Reading a minibinder's interface with TsaE, swap by swap

The surface of TsaE that this binder covers consists of a beta strand with an available edge, the loop leading into it, and a nearby helix. TsaE is a bacterial protein involved in making the tRNA modification threonylcarbamoyladenosine. All structures and binding effects described here are computed predictions rather than measurements.

The target sequence: MSNTVTIHTDNAEETRRIGQIIGESASPGDVYLLTGPLGAGKTCLTQGIARGLQVDGYARSPTFVLMTRYQGRLTLHHADLYRIDHPAEAWDLGFDDIVAAGQDVLIVEWADRADELFPDDALWIDLDYALDEVTAPCEVIPDEDGGVPARHTITIEGAPERFAGLLQELEAIAL

The starting binder, 77 residues long: QERRSEVERELEIIGEFYEENKEKGLLRATLLMIDISADGRSWDAYFKLSNGKRFKVSKDEDSWEDQLEEMLEEAQQ

In silico complex, binder last:
């Protein structure tokens, strides 16, 4: 059965905290596929996941870097596909080898640019701005230190069975 | 009041170097992966050059900036 949860966050630290819950529950072979528009919190969620995996010295990668590997309680591969011009560039990154080994954690931002490369039991996570019923298309609330809350949604639809325990935890927060 | 670690700054410099030289046609390569050390204070950057060779730039070796220049020369092969 498909499992679905939507979580609202009011600022970047809340988004990082959701990521931390995800990273604390992570198991060997987990694949997290992040989608959503620029500024919707994908990088904040990734920072949280790395924190939950106990990665020391997480470094924000510029968008020019396609893949970065970190060591935590599990090895973390972080890929950002924002600047991919051709899908074949993603295929050369070796996602198949990482997935087949089944021992590391893989996070992919902008994953919909190469979705055919990922396993069926990957967790798709969509981040978006939390818009009210009356929406002005060009109104975007920027995420700023301490001053203006960035309101976002984190949505998981059809979570694979391997993530059932995580989904239970996230549903409790959503209440 | 953002503070950047030394590694974050170095990765930004590498990214700018890579993109700038790729746009100028001086570097035909793909930056495949950056490997961050377990203590988070060092890195290795791995490139695949269009001539089929692989090139590693390492923070722990003398002048990683000079290694980037060596890579440009190697990419001309």
């Amino acid at each position: 059965m498909s499992n679905t949860v939507t979580i609202h966050t009011d600022n970047a630290e809340e988004t990082r905290r959701i990521g931390q819950i995800i990273g604390e529950s992570a198991s060997p072979g987990d694949v997290y596929l992040l989608t959503g528009p620029l500024g919707a919190g994908k990088t904040c969620l990734t920072q949280g996941i790395a924190r939950g995996l106990q990665v020391d010295g997480y470094a924000r990668s510029p968008t020019f870097v396609l893949m970065t590997r970190y060591q935590g309680r599990l090895t973390l591969h972080h890929a950002d596909l924002y600047r991919i011009d051709h899908p074949a560039e993603a295929w050369d990154l070796g996602f198949d080898d990482i997935v087949a080994a089944g021992q590391d954690v893989l996070i992919v931002e902008w994953a919909d640019r190469a979705d055919e490369l990922f396993p069926d039991d990957a967790l798709w996570i969509d981040l978006d701005y939390a818009l009210d019923e009356v929406t002005a298309p060009c109104e975007v609330i920027p995420d700023e230190d301490g001053g203006v809350p960035a309101r976002h949604t984190i949505t998981i639809e059809g979570a694979p069975e391997r993530f059932a325990g995580l989904l239970q935890e996230l549903e409790a927060i959503a209440l | 009041q953002e503070r950047r670690s030394e590694v974050e700054r170095e990765l930004e410099i590498i990214g700018e170097f890579y993109e700038e030289n790729k746009e100028k046609g001086l570097l035909r390569a793909t930056l495949l992966m950056i490997d961050i050390s377990a203590d988070g204070r060092s890195w290795d950057a791995y490139f695949k050059l269009s001539n089929g060779k692989r090139f590693k730039v390492s923070k722990d070796e003398d002048s990683w900036e000079d290694q980037l220049e060596e890579m440009l020369e190697e990419a001309q092969q």

The binder's first strand pairs with the target's strand through backbone hydrogen bonds to target M67 and R69, while its first helix lies along the target loop from A59 to F64. Every swap is in the binder, and each mutant is compared with its parent, the best design so far.

What comes of E2L+E19I+D35Q? In the first helix, E2 has no lasting target contact, while E19 rests on target F64 and forms a salt bridge with target R83. On the strand, D35 pairs with target R69. The predicted loss is large, and the mutant cannot be placed reliably on the target. Removing both salt bridges may contribute, but the swaps cannot be judged separately.

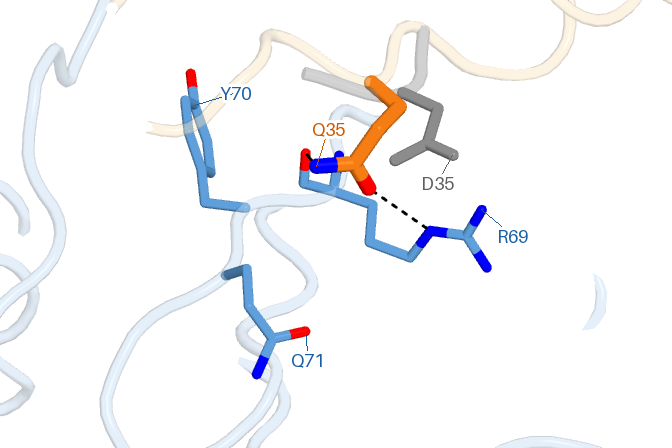
D35Q beside target R69, Y70 and Q71, with the old side chain gray, the new one orange and target residues blue. Each close-up shows one of several predicted models, with close polar atoms joined by dashes; the text follows the consensus of the predictions, so the two can differ.

How does G15W fare, replacing a helix glycine that only grazes target F64? The modelled interaction gets weaker, and the binding position becomes uncertain. Tryptophan may need more room than the gap between helix and loop provides.

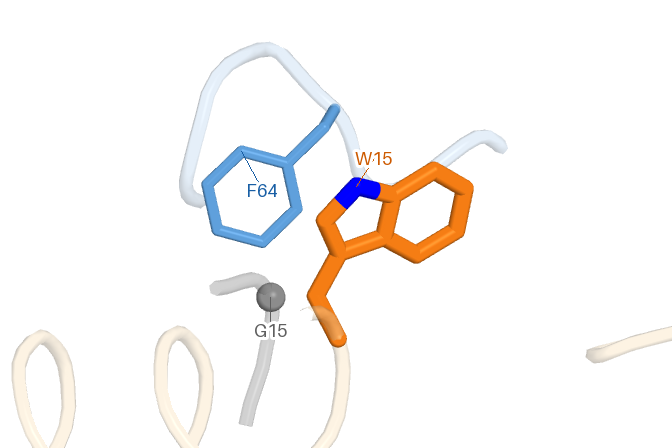
G15W beside target F64.

What about V7P+L11P+Y18F, all in the first helix? L11 sits against target P62, while V7 and Y18 brush target A59 and F64, respectively. A large predicted loss follows, with no dependable complex. Proline lacks the backbone amide hydrogen that a helix uses, so the prolines probably distort this one.

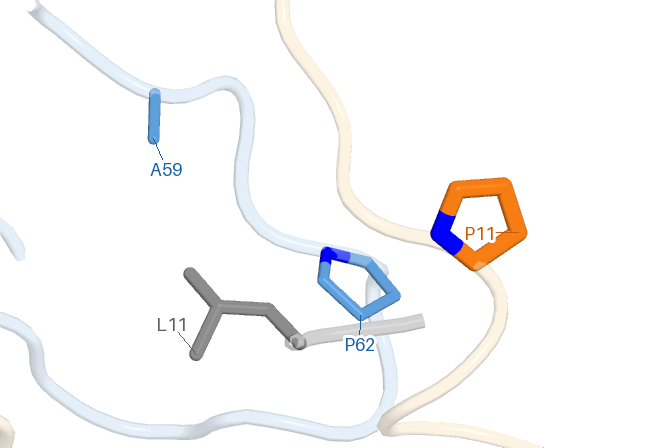
L11P, laid onto the parent's pose, near target A59 and P62.

What does E2Q+G15V do to the free E2 and the glycine beside target F64? It weakens the modelled interaction and leaves the placement unsettled. Valine is the likelier cause, since its branched side chain adds bulk and suits helices poorly.

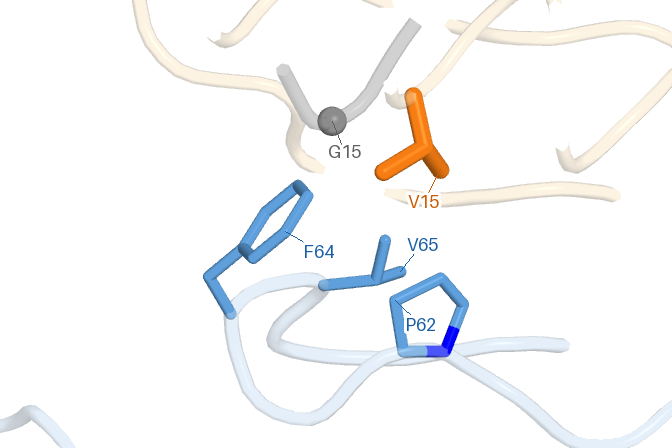
G15V near target P62, F64 and V65.

And E8D+L11E? Binder E8 touches target A59 and holds target R60 by a salt bridge and a hydrogen bond to its backbone, while L11 covers target P62. The modelled interaction gets much weaker, and no trustworthy arrangement emerges. Aspartate may fall short of the arginine, and glutamate would put a charge against a nonpolar ring.

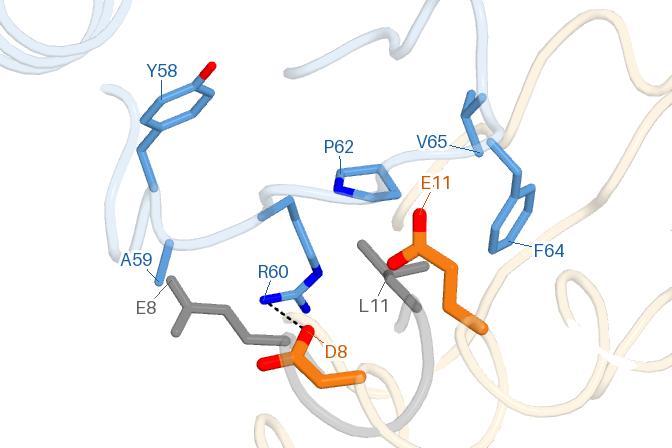
E8D+L11E with target Y58, A59, R60, P62, F64 and V65.

Where does Y18M+I36L lead? Y18 skims target F64, and I36, on the strand, lies against target T68 and Y70 and bonds to the backbone of target R69. Predicted binding is about the same, so the parent stays. L36 keeps those contacts, suggesting that leucine can stand in here, and M18 settles against target F64. Elsewhere, additions such as a salt bridge from binder K48 to target D92 may offset packing lost by binder E19 and M33.

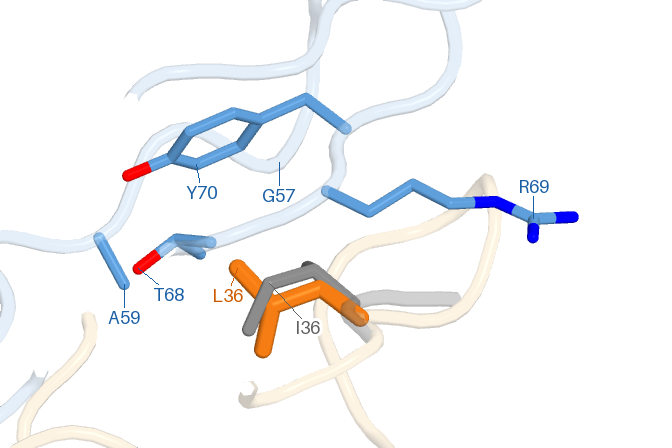
I36L among target G57, A59, T68, R69 and Y70.

What happens when E19K reverses the charge that meets target F64 and R83? The modelled interaction holds level, and the swap is not kept. K19 loses the salt bridge but still touches target F64, and binder D35 now packs against target R69. The bridge to target R83 seems dispensable.

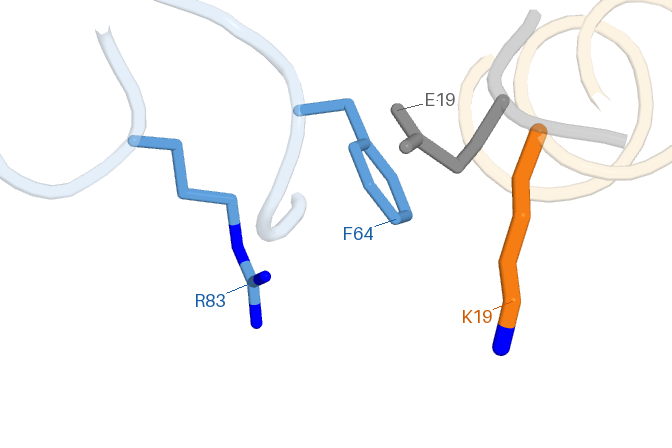
E19K with target F64 and R83.

How about E8V+E19L, which replaces the helix glutamates paired with target R60 and R83? The result is a predicted loss, without a reliable placement. Since position 19 tolerates losing its salt bridge, suspicion falls on E8V, though it is not tested alone.

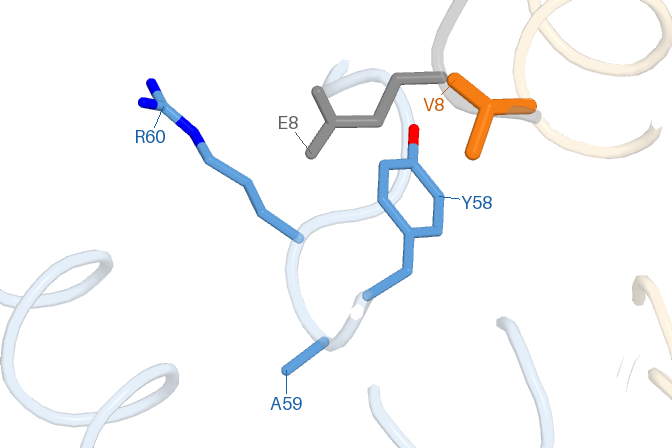
E8V near target Y58, A59 and R60.

What follows from E2A, at a residue with no steady partner on the target? Predicted binding is essentially unchanged, and the parent remains. Alanine finds no partner either, which suggests that the earlier mutants involving E2 owe their losses to their other swaps.

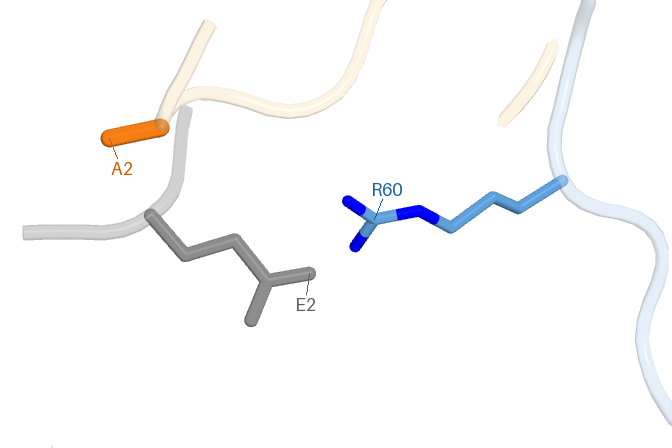
E2A with target R60.

What does I36D do where isoleucine meets target T68 and Y70? The modelled interaction becomes far weaker, and the binder has no convincing position. A short, charged side chain probably gives up nonpolar packing and is costly to shield from water.

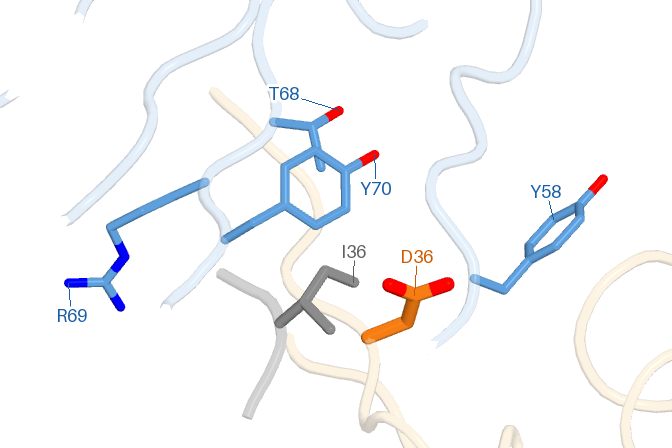
I36D among target Y58, T68, R69 and Y70.

How does A38L turn out, in the loop after the strand, where alanine touches target Q71? It brings a predicted loss and an uncertain complex. Leucine may crowd this turn, though there are no reliable contacts to confirm it.

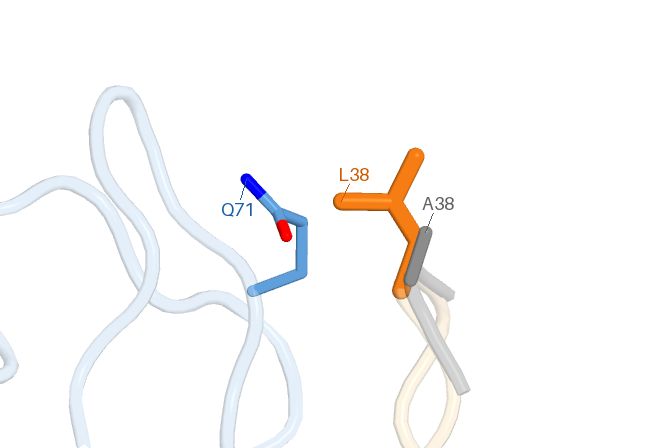
A38L beside target Q71.

And I36V, which trims one carbon from the side chain facing target T68 and Y70? The modelled interaction weakens, again with no secure placement. With leucine apparently tolerated and aspartate strongly disfavored, the position seems to need both nonpolar character and enough reach.

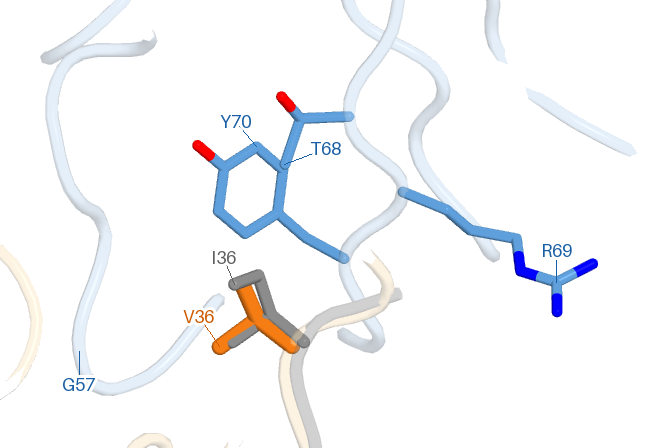
I36V among target G57, T68, R69 and Y70.

What results from G15A+D35Y, changing the glycine near target F64 and the aspartate paired with target R69? This is a predicted loss, and the arrangement is unresolved. Tyrosine cannot keep the salt bridge, and even alanine might crowd the target loop. Every mutant replacing G15 loses ground, but only tryptophan is tested alone.

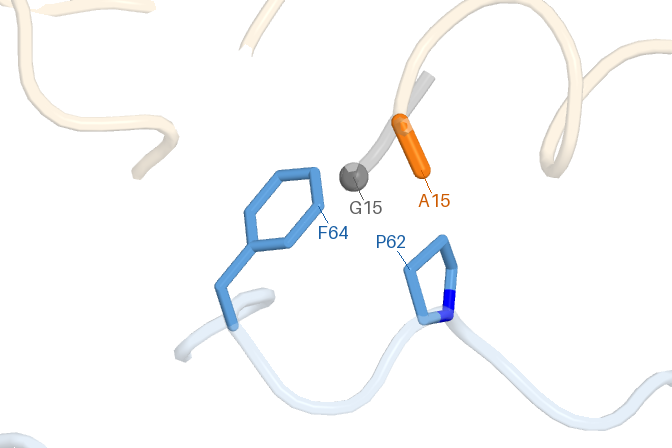
G15A near target P62 and F64.

What about M33L, where a strand methionine lies across target M67 and R69? The modelled interaction gets stronger, and this mutant becomes the parent. L33 keeps both contacts and adds target T68, while binder D35 packs against target R69. The branched, less flexible leucine may fit the strand's surface more snugly.

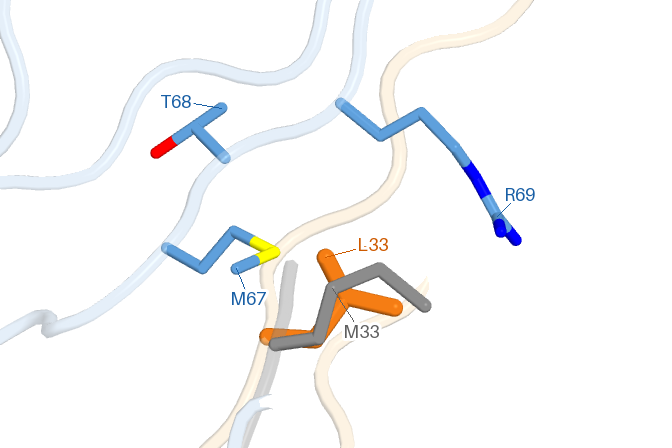
M33L against target M67, T68 and R69.

How does L31F play out, at a strand leucine that now touches target F64 and V65? It gives a predicted gain and is carried forward. F31 retains those partners, reaches target P62 and forms a backbone hydrogen bond with target L66. Binder L32 gains a backbone bond to target M67 and binder I34 meets target P62, although L33 loses target T68. The ring probably fills space beside the loop and helps extend the strand pairing.

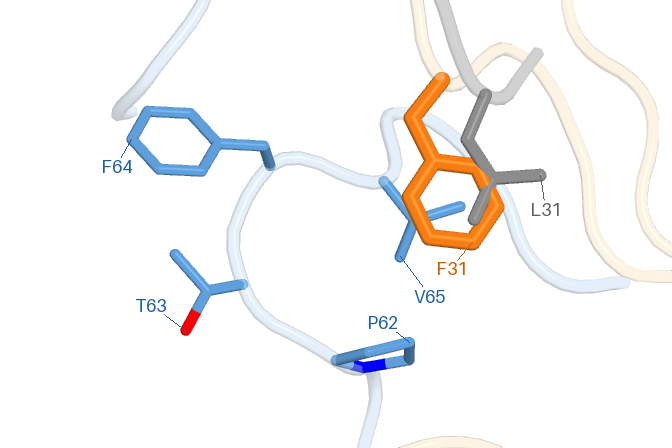
L31F with target P62, T63, F64 and V65.

What comes of V7L+R54F+L72K? V7 grazes target A59, R54 in the third strand grazes target D92, and L72 in the second helix has no lasting target contact. The modelled interaction strengthens, and all three swaps enter the parent. L7 now rests against target A59, binder L33 regains target T68, and neither F54 nor K72 holds the target. Leucine's longer reach is a plausible cause, but the others could act through the binder's fold.

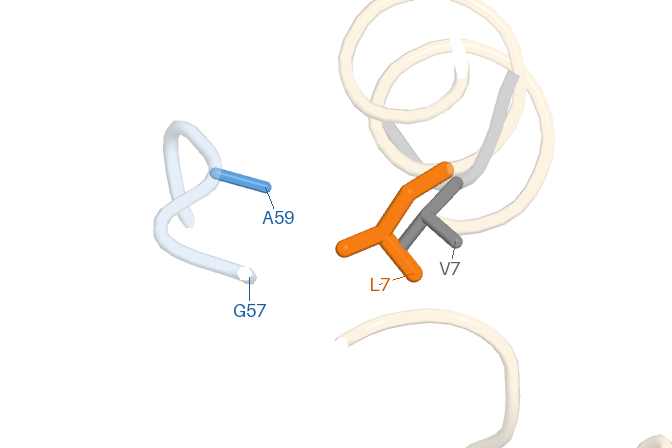
V7L near target G57 and A59.

What happens with F31L, restoring leucine where the ring touches target P62, F64 and V65 and the backbone bonds to target L66? The predicted loss is large, so phenylalanine stays. L31 only brushes target F64, V65 and L66, and binder I34 loses target P62. This supports the idea that the ring seats its neighbors as well as itself.

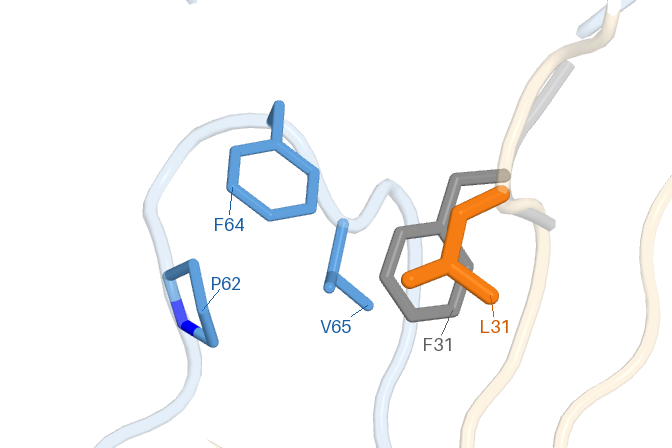
F31L with target P62, F64 and V65.

Where does Y18F+A75S lead? Y18 by now lies against target F64, and A75 in the second helix has no steady target contact. There is a predicted gain, and both swaps are kept. F18 still touches target F64, and S75 gains no partner. Dropping the hydroxyl may suit a nonpolar neighbor, but the contacts do not explain the gain, and neither swap is isolated.

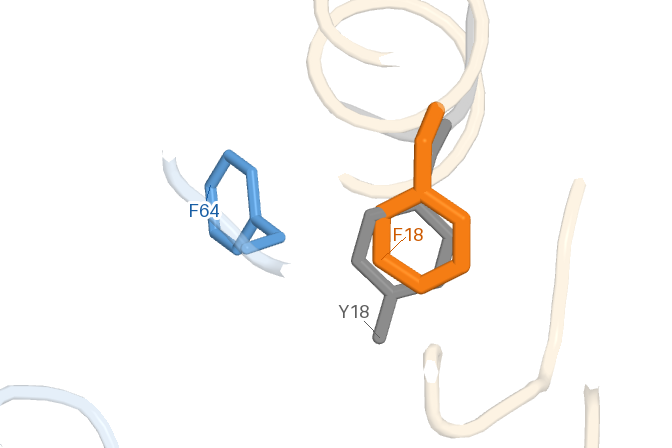
Y18F beside target F64.

The best design overall is V7L+Y18F+L31F+M33L+R54F+L72K+A75S, with a confidently predicted interface and a modelled interaction far stronger than at the start.

Its sequence: QERRSELERELEIIGEFFEENKEKGLLRATFLLIDISADGRSWDAYFKLSNGKFFKVSKDEDSWEDQLEEMKEESQQ

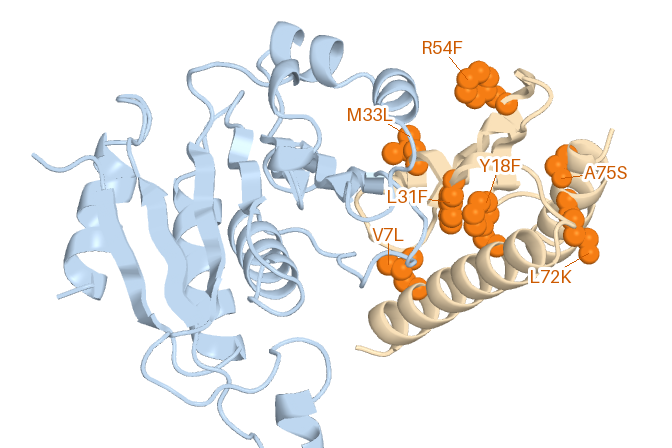
The whole final complex, with the target pale blue, the binder pale orange and side chains that differ from the start as orange spheres.

The predictions favor a binder strand that pairs with the backbone of target L66, M67 and R69 and carries well-fitted nonpolar side chains. The clearest preferences are phenylalanine at binder position 31, against target P62, F64 and V65, leucine at 33, and isoleucine or probably leucine at 36. Binder I34 adds packing and backbone bonds, and binder D35 and K48 form salt bridges with target R69 and D92, though none of these three is tested alone.

Along the binder's helix, the favored design presents leucines at 7 and 11 and phenylalanine at 18 to the target loop. It keeps G15 and also E8, which in the end touches only target A59, while positions 2 and 19 allow some freedom. The predictions argue against prolines in this helix, acidic residues at 11 or 36, smaller side chains at 31 or 36, and added bulk at 15 or 38.